# Mutating a nanobody against a Ruminococcus DUF2185 protein

Target, a DUF2185 domain-containing protein from Ruminococcus: MKNTFPFADSPDVAVFTCCHITDEGEPVLYVSHDDDGYWQFLCGGHHSNEDARLVSLQYIYKLDNTVGETAELGDGQSAERSAVGEKWVVL

Starting nanobody (VHH): QLQLVESGGGLVQAGGSMRLSCAASRNSTSYVFGWHRQAPGKQRELVAKIERRLTDYADSVKGRFTISRDNTKNTVYLQMNSLKVEDTAVYYCAAARLFREDIYWGQGTQVTVSS

In silico complex, binder last:
């Protein structure tokens, strides 16, 4: 793992995000490291299954490096913030 | 495997209130939770859903029912006020990880609203 990539996971692993981020430019406001090992990087709104997008972890990190502040979330942990630049609150 | 246990059901007079609880067997903060109900002869219907802090309700219960969660207790609640006879049903807690198909169900708790 390179020092500039803060996650222990490979940059190539698939992660969940939503179309609001990939297609509509919404910021990442919620991050979950789920108990099945998957990561989710989502906007602050409601989600349904058709909103799902799979991207590489590297894609998300390049989109917004500040998600790297959540790299230490363990399995089953999640965090949210009110806006880009605000502090992540572990839930 | 996530296990869900409902409690708090029972008999209540119309116009009364009741609080249901759904205790999860482990940390469930990343799960979407829903309360469903099934009245005799009817299909099971979603009545309330909570995704993080965001809530949504069926029209038939808006303004009367409130879903909430306490992450420190791994518990989701359904506060039911102004109960009507038509709210009589078995109430089920359901949970799922977002974007995944597996749904975890409790065994249900009976709510009976008498006139």
């Amino acid at each position: 793992m390179k020092n500039t990539f803060p996650f222990a996971d490979s940059p190539d692993v698939a992660v969940f995000t939503c179309c609001h981020i990939t297609d509509e430019g919404e910021p990442v406001l919620y991050v979950s490291h789920d108990d099945d090992g998957y990561w989710q990087f989502l906007c602050g709104g409601h989600h349904s299954n058709e909103d799902a997008r799979l991207v590489s972890l590297q894609y998300i990190y390049k989109l917004d490096n500040t998600v790297g502040e959540t790299a230490e979330l363990g399995d089953g942990q999640s965090a949210e913030r009110s806006a880009v630049g605000e502090k992540w609150v572990v839930l | 495997q996530l296990q869900l246990v409902e409690s708090g059901g029972g008999l209540v007079q119309a116009g009364g209130s009741m609080r249901l609880s759904c205790a999860a067997s482990r940390n469930s903060t990343s799960y979407v939770f829903g309360w469903h109900r099934q009245a005799p002869g009817k299909q099971r219907e979603l009545v309330a859903k909570i995704e993080r802090r965001l809530t949504d309700y069926a029209d038939s219960v808006k303004g009367r029912f409130t879903i909430s969660r306490d992450n420190t207790k791994n518990t989701v609640y359904l506060q039911m006020n102004s109960l009507k006879v038509e709210d009589t049903a078995v109430y089920y807690c359901a949970a799922a990880r977002l974007f995944r198909e597996d749904i975890y169900w409790g065994q249900g708790t009976q709510v009976t609203v008498s006139s």

Numbering is sequential along each chain and follows no antibody scheme. The site on the target included an acidic stretch (D34, D35, D36), a largely hydrophobic patch (F16, L42, A52), a loop from C43 to S48 bearing H46 and H47, and strand residues Y30, G76, S78, E80 and L91. All structures and binding outcomes here were computed rather than measured.

## Loop contacts across the site

The first candidate was R52T/R97E. Binder R52, in CDR2, had rested on target Y30 and hydrogen-bonded to the G44 and G45 backbone, while R97, in CDR3, had formed salt bridges with target D35 and D36. With these mutations, the binder was predicted to grip far worse than the starting design, which remained the template. No reliable pose emerged, though a glutamate facing aspartates would plausibly be repelled.

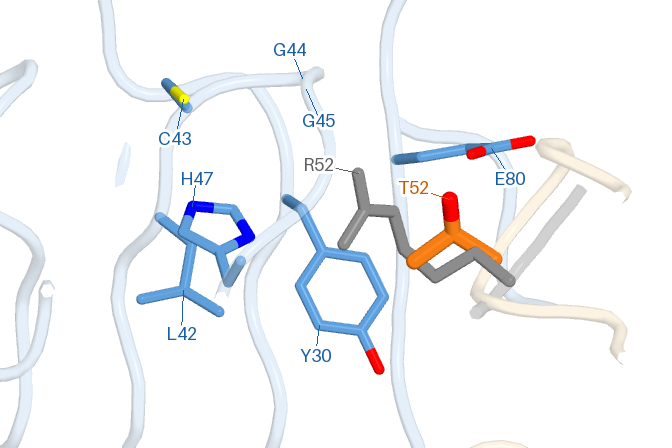
R52T near target Y30, G44 and G45, with the old side chain gray, the new one orange and target residues blue. Dashes in these pictures mark polar contacts in a single prediction; the text goes by what most predictions agree on, which may be fewer bonds.

N27S/R100K changed a CDR1 asparagine bonded to the target G76 backbone and a CDR3 arginine that lay against target F16 and paired with D34 and D36. It was modelled as a weaker binder than the template. S27 only grazed target G76, and K100 kept just the D36 bridge, suggesting that lysine could not span two carboxylates as arginine's broad guanidinium had.

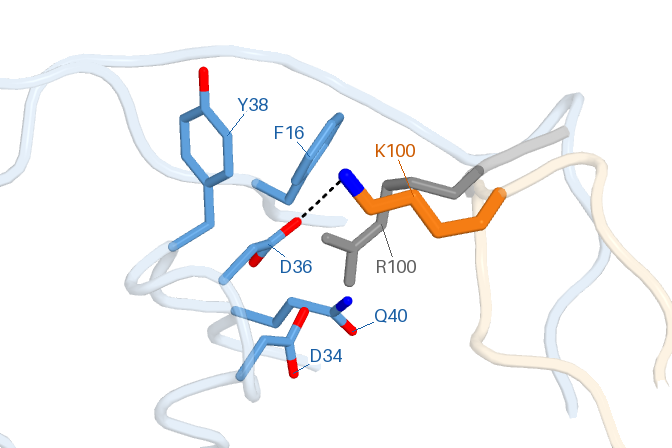
R100K beside target F16, D34 and D36.

In E51F/F99V, the original E51 had contacted target H46 and hydrogen-bonded to H47, and F99 had covered target F16, L42, H47, N49, D51 and A52. Predicted affinity seemed far lower than the template's. The binder could not be placed with confidence. Losing the glutamate's hydrogen bonds was one possible cause, but the mutations were not separated.

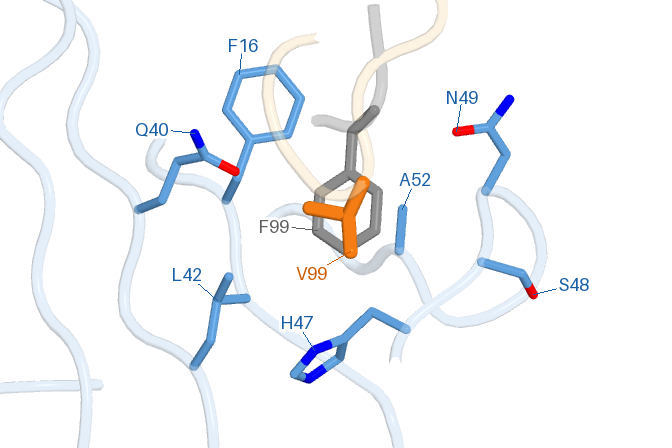
F99V among target F16, L42, H47 and A52.

R97N/F99L altered two CDR3 contacts, the salt bridges to target D35 and D36 and the ring on the hydrophobic patch. Computed affinity for the target: much worsened. There was no dependable pose to inspect. Since leucine preserved hydrophobic character, the lost charge was a reasonable suspect.

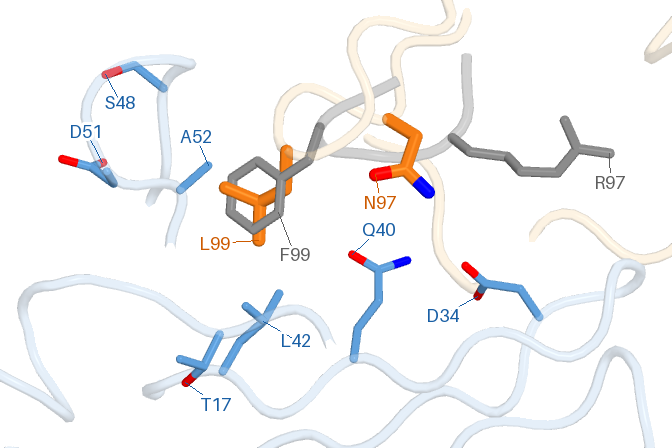
R97N/F99L with target D34, Q40, L42 and A52.

## CDR1 and the acidic stretch

S30H/T55Q replaced a CDR1 serine hydrogen-bonded to target D34 and a CDR2 threonine that only brushed target H46. The pair was predicted to make the binder tighter than the template. H30 lay against target D34, D35 and G76 and hydrogen-bonded to both the side chain and backbone of D35, while Q55 stayed peripheral. The imidazole, offering a flat surface and a hydrogen-bond donor together, was the likelier contributor, although it was not tested alone. Both mutations entered the template.

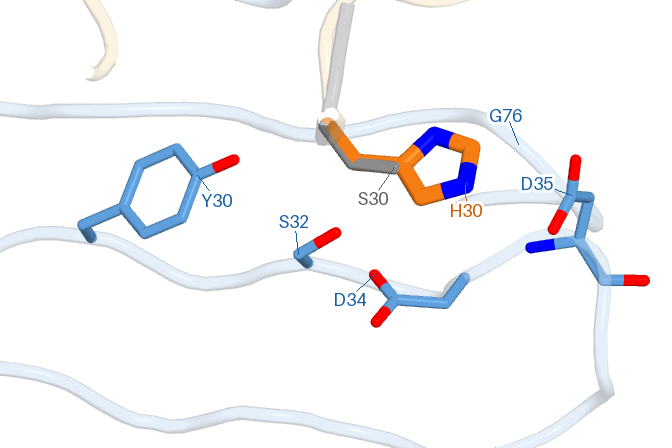
S30H beside target D34, D35 and G76.

R52L/R97E removed the arginines that had held the target's G44–G45 backbone and its D35 and D36. It was expected to lower affinity sharply. L52 still met target Y30 but could not supply the hydrogen bonds. E97 sat close to target D34 and D35, and binder H30 lost part of its hold on D35. Charge repulsion probably compounded the missing bonds.

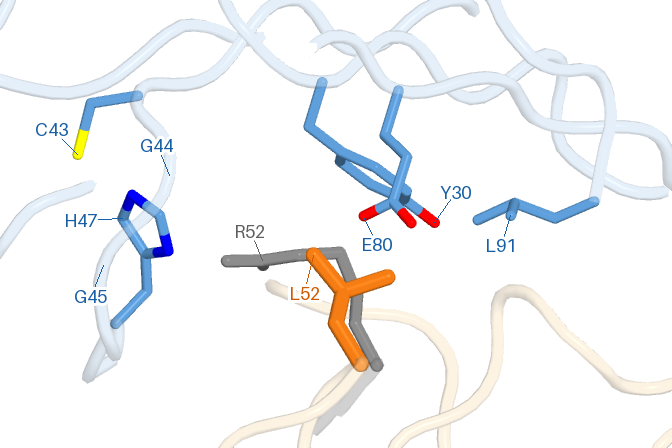
R52L near target Y30, G44 and G45.

H30N/R97K exchanged the histidine lying on target D34, D35 and G76 and the arginine paired with D35 and D36. With these changes, the modelled grip was far worse. N30 hydrogen-bonded to target S32 and D34, K97 retained both salt bridges, and binder Y31 no longer rested on D35. With the charge conserved, lost ring packing offered one explanation.

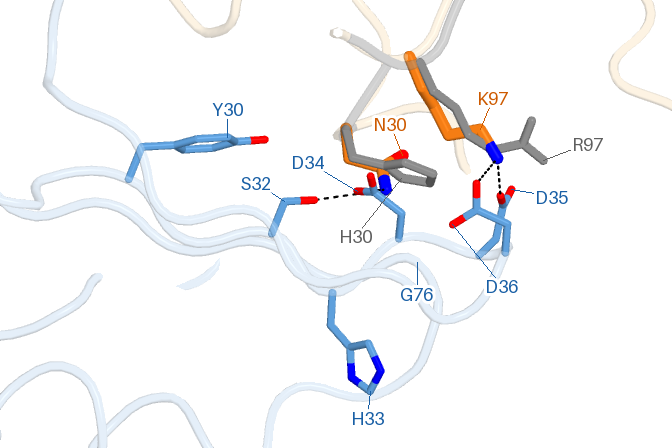
H30N/R97K with target S32, D34, D35 and D36.

N27H/H30F changed two CDR1 residues that had hydrogen-bonded to the target, N27 at the G76 backbone and H30 at D35. This variant was computed to be a much weaker binder than the template. H27 skimmed target G76 and L91, F30 found no stable contact, and binder Y31 moved from target D35 to Y30 and L42. A ring without polar atoms apparently suited this acidic surface poorly.

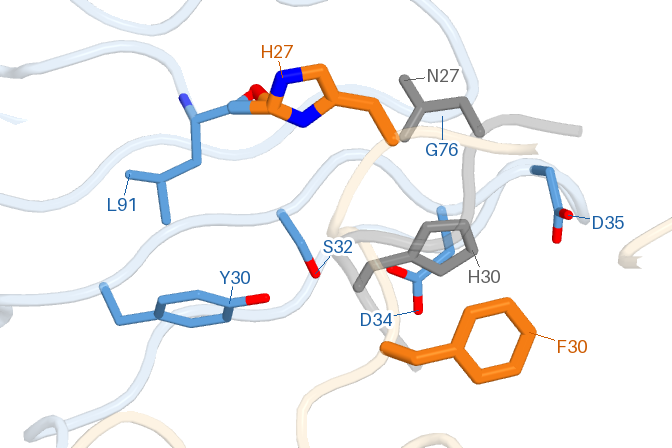
N27H/H30F near target D34, D35, G76 and L91.

R26G/Y31V replaced two partners of target D35, the arginine that salt-bridged it and the tyrosine that leaned on it and hydrogen-bonded to it. Affinity appeared far lower than the template's in the prediction. No trustworthy pose was obtained, but neither new residue has a side chain able to bond to a carboxylate, which may explain the loss.

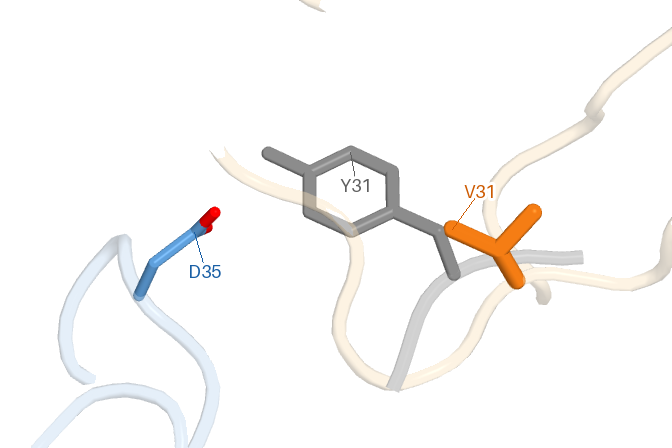
Y31V beside target D35.

T29R/R100Y changed a CDR1 threonine that had bonded to target S78 and touched L91, along with the arginine bridging target D34 and D36. Predicted affinity: greatly worsened. R29 kept contact with target L91 and bonded to its backbone. Y100 still lay on target F16 but offered D34 only a hydrogen bond, and binder H30 let go of D35. A neutral ring was probably a poor substitute for charge here.

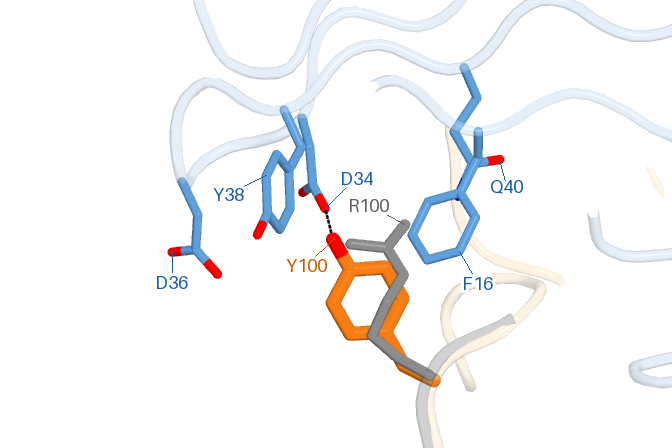
R100Y with target F16, D34 and D36.

## The hydrophobic patch, the histidine loop and their surroundings

T29L/F99S replaced that same threonine at target S78 and L91 and the phenylalanine covering target F16, L42, H47, N49 and A52. In the model, it made a looser binder than the template. L29 kept the L91 contact without the S78 bond. S99 touched target F16 and bonded through its backbone to N49, while binder L98 picked up target L42 and S48, perhaps partly making up for the missing ring.

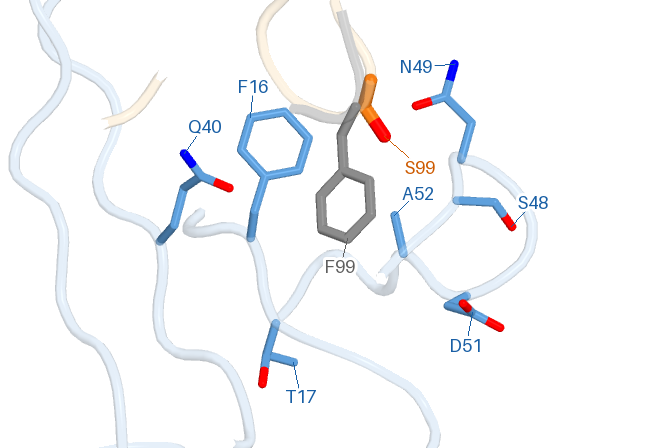
F99S near target F16, N49 and A52.

In Y31R/E51L, the outgoing tyrosine had engaged target D35, and the glutamate had touched target H46 and bonded to the side chain and backbone of H47. The mutations were expected to reduce affinity greatly. R31 formed a salt bridge with D35, but L51 left the histidines and scarcely reached target Y30. Binder H30 and R52 also lost bonds to the target backbone. The added charge seemingly could not offset the disrupted hydrogen bonding.

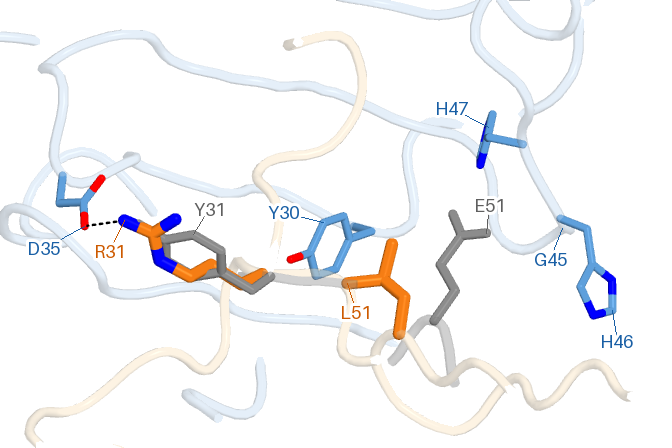
Y31R/E51L with target Y30, D35, H46 and H47.

R26K/R100S altered the arginine paired with target D35 and the one spanning F16, D34 and D36. With both replaced, the binder was predicted to hold the target far less well. K26 preserved its salt bridge, whereas S100 only grazed target N49, and binder H30 and Y31 lost contacts with D35. This again suggested a need for arginine's reach and charge at position 100.

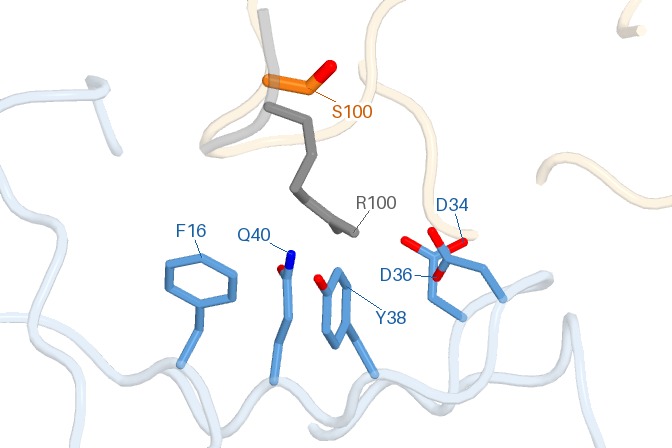
R100S near target F16, D34 and D36.

R53Q/F99N replaced a CDR2 arginine salt-bridged to target E80 and the ring on the hydrophobic patch. The candidate was modelled as a far weaker binder than the template. Its placement was too uncertain to read contacts from. A polar amide facing target F16 and L42 could have been costly, as could the lost charge.

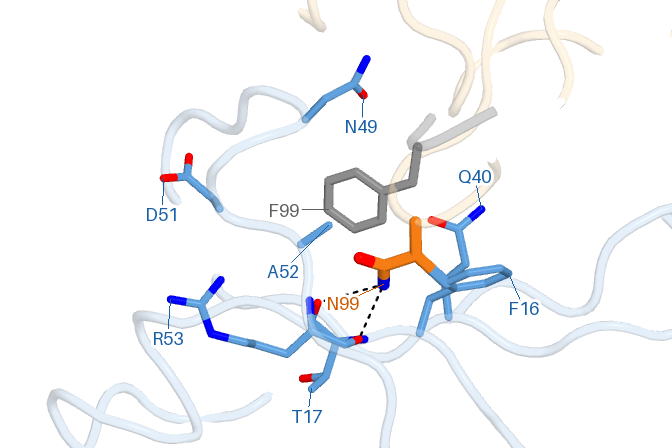
F99N beside target F16, Q40, N49 and A52.

L98N/F99V changed adjacent CDR3 residues, the leucine resting on target H47 and the phenylalanine over the hydrophobic patch. Computed affinity came out higher than the template's. N98 lay against target L42, while V99 retained F16, L42, H47 and A52 and bonded through its backbone to Q40. Binder R52 gained a salt bridge to target E80, and H30 traded its D35 side-chain bond for one to the G76 backbone, though T29 lost its bond to target S78. A compact hydrophobic residue may have let the loop settle better. Because F99V had fared badly alongside E51F, its value probably depended on the accompanying residues. Both mutations were carried into the template.

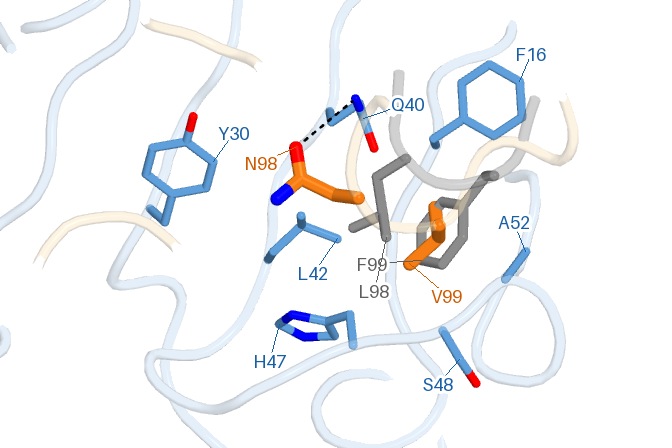
L98N/F99V among target F16, Q40, L42, H47 and A52.

## The flanks of the site

In T29L/K49S, the threonine had rested on target L91, and the CDR2 lysine had lain along target H46 and bonded to the H47 backbone. Modelled affinity for the target: much worsened. L29 preserved the L91 contact, but S49 hardly reached H46, and binder R52 lost its bond to the target G45 backbone. A weakened hold on the histidine loop was the likelier cause.

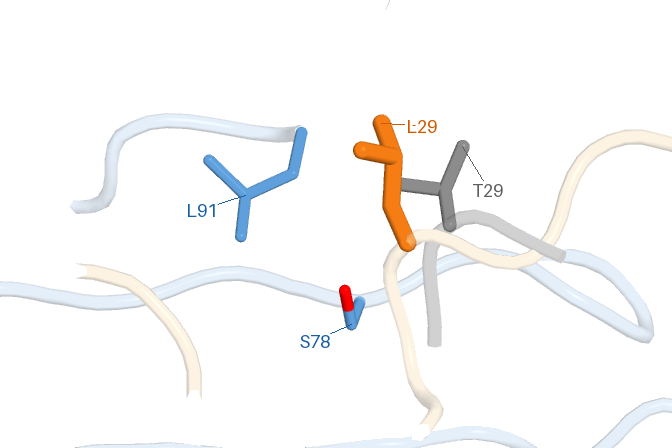
T29L beside target S78 and L91.

H30N/R97K was then made on the updated template, where H30 contacted target D34, D35 and G76, and R97 touched D34, paired with D35 and D36 and bonded through its backbone to Q40. The prediction was a far looser binder. This time no reliable pose was found, so contacts could not explain the result, though it agreed with the pair's earlier outcome.

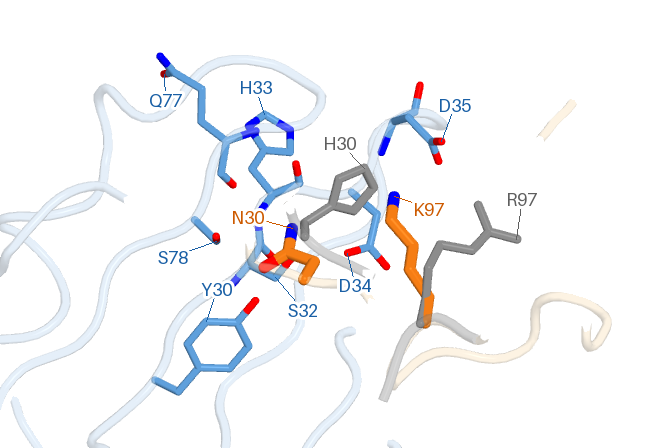
H30N/R97K laid onto the template's pose, with target S32, D34 and D35.

## What the target wants from a binder

The best design carried S30H/T55Q/L98N/F99V and was predicted to bind far better than the starting nanobody, with a confidently modelled interface.

Its sequence: QLQLVESGGGLVQAGGSMRLSCAASRNSTHYVFGWHRQAPGKQRELVAKIERRLQDYADSVKGRFTISRDNTKNTVYLQMNSLKVEDTAVYYCAAARNVREDIYWGQGTQVTVSS

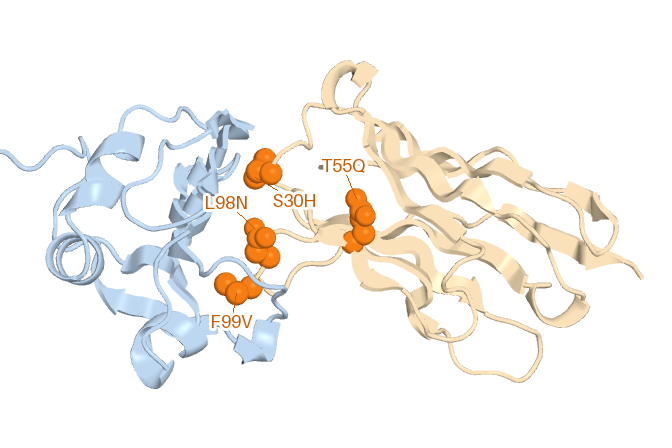
The whole final complex, with the target pale blue, the binder pale orange and side chains that differ from the start as orange spheres.

The predictions favored surrounding the target's D34–D36 stretch with positive charge and hydrogen-bond donors: arginine at binder positions 26, 97 and 100, histidine at 30 and tyrosine at 31. Along the target's G44–H47 loop, they favored the long polar side chains of binder K49, E51 and R52, which reached its backbone. Over target F16, L42 and A52, they favored a hydrophobic residue at binder position 99, where valine was large enough when paired with N98.

The predictions argued against an acid at binder position 97, replacing R100, phenylalanine at 30, polar residues at 99, and short or nonpolar side chains at 49, 51 and 52. Even candidates with arginine-to-lysine swaps lost ground. Every candidate carried two mutations, so these preferences for individual positions remain inferences.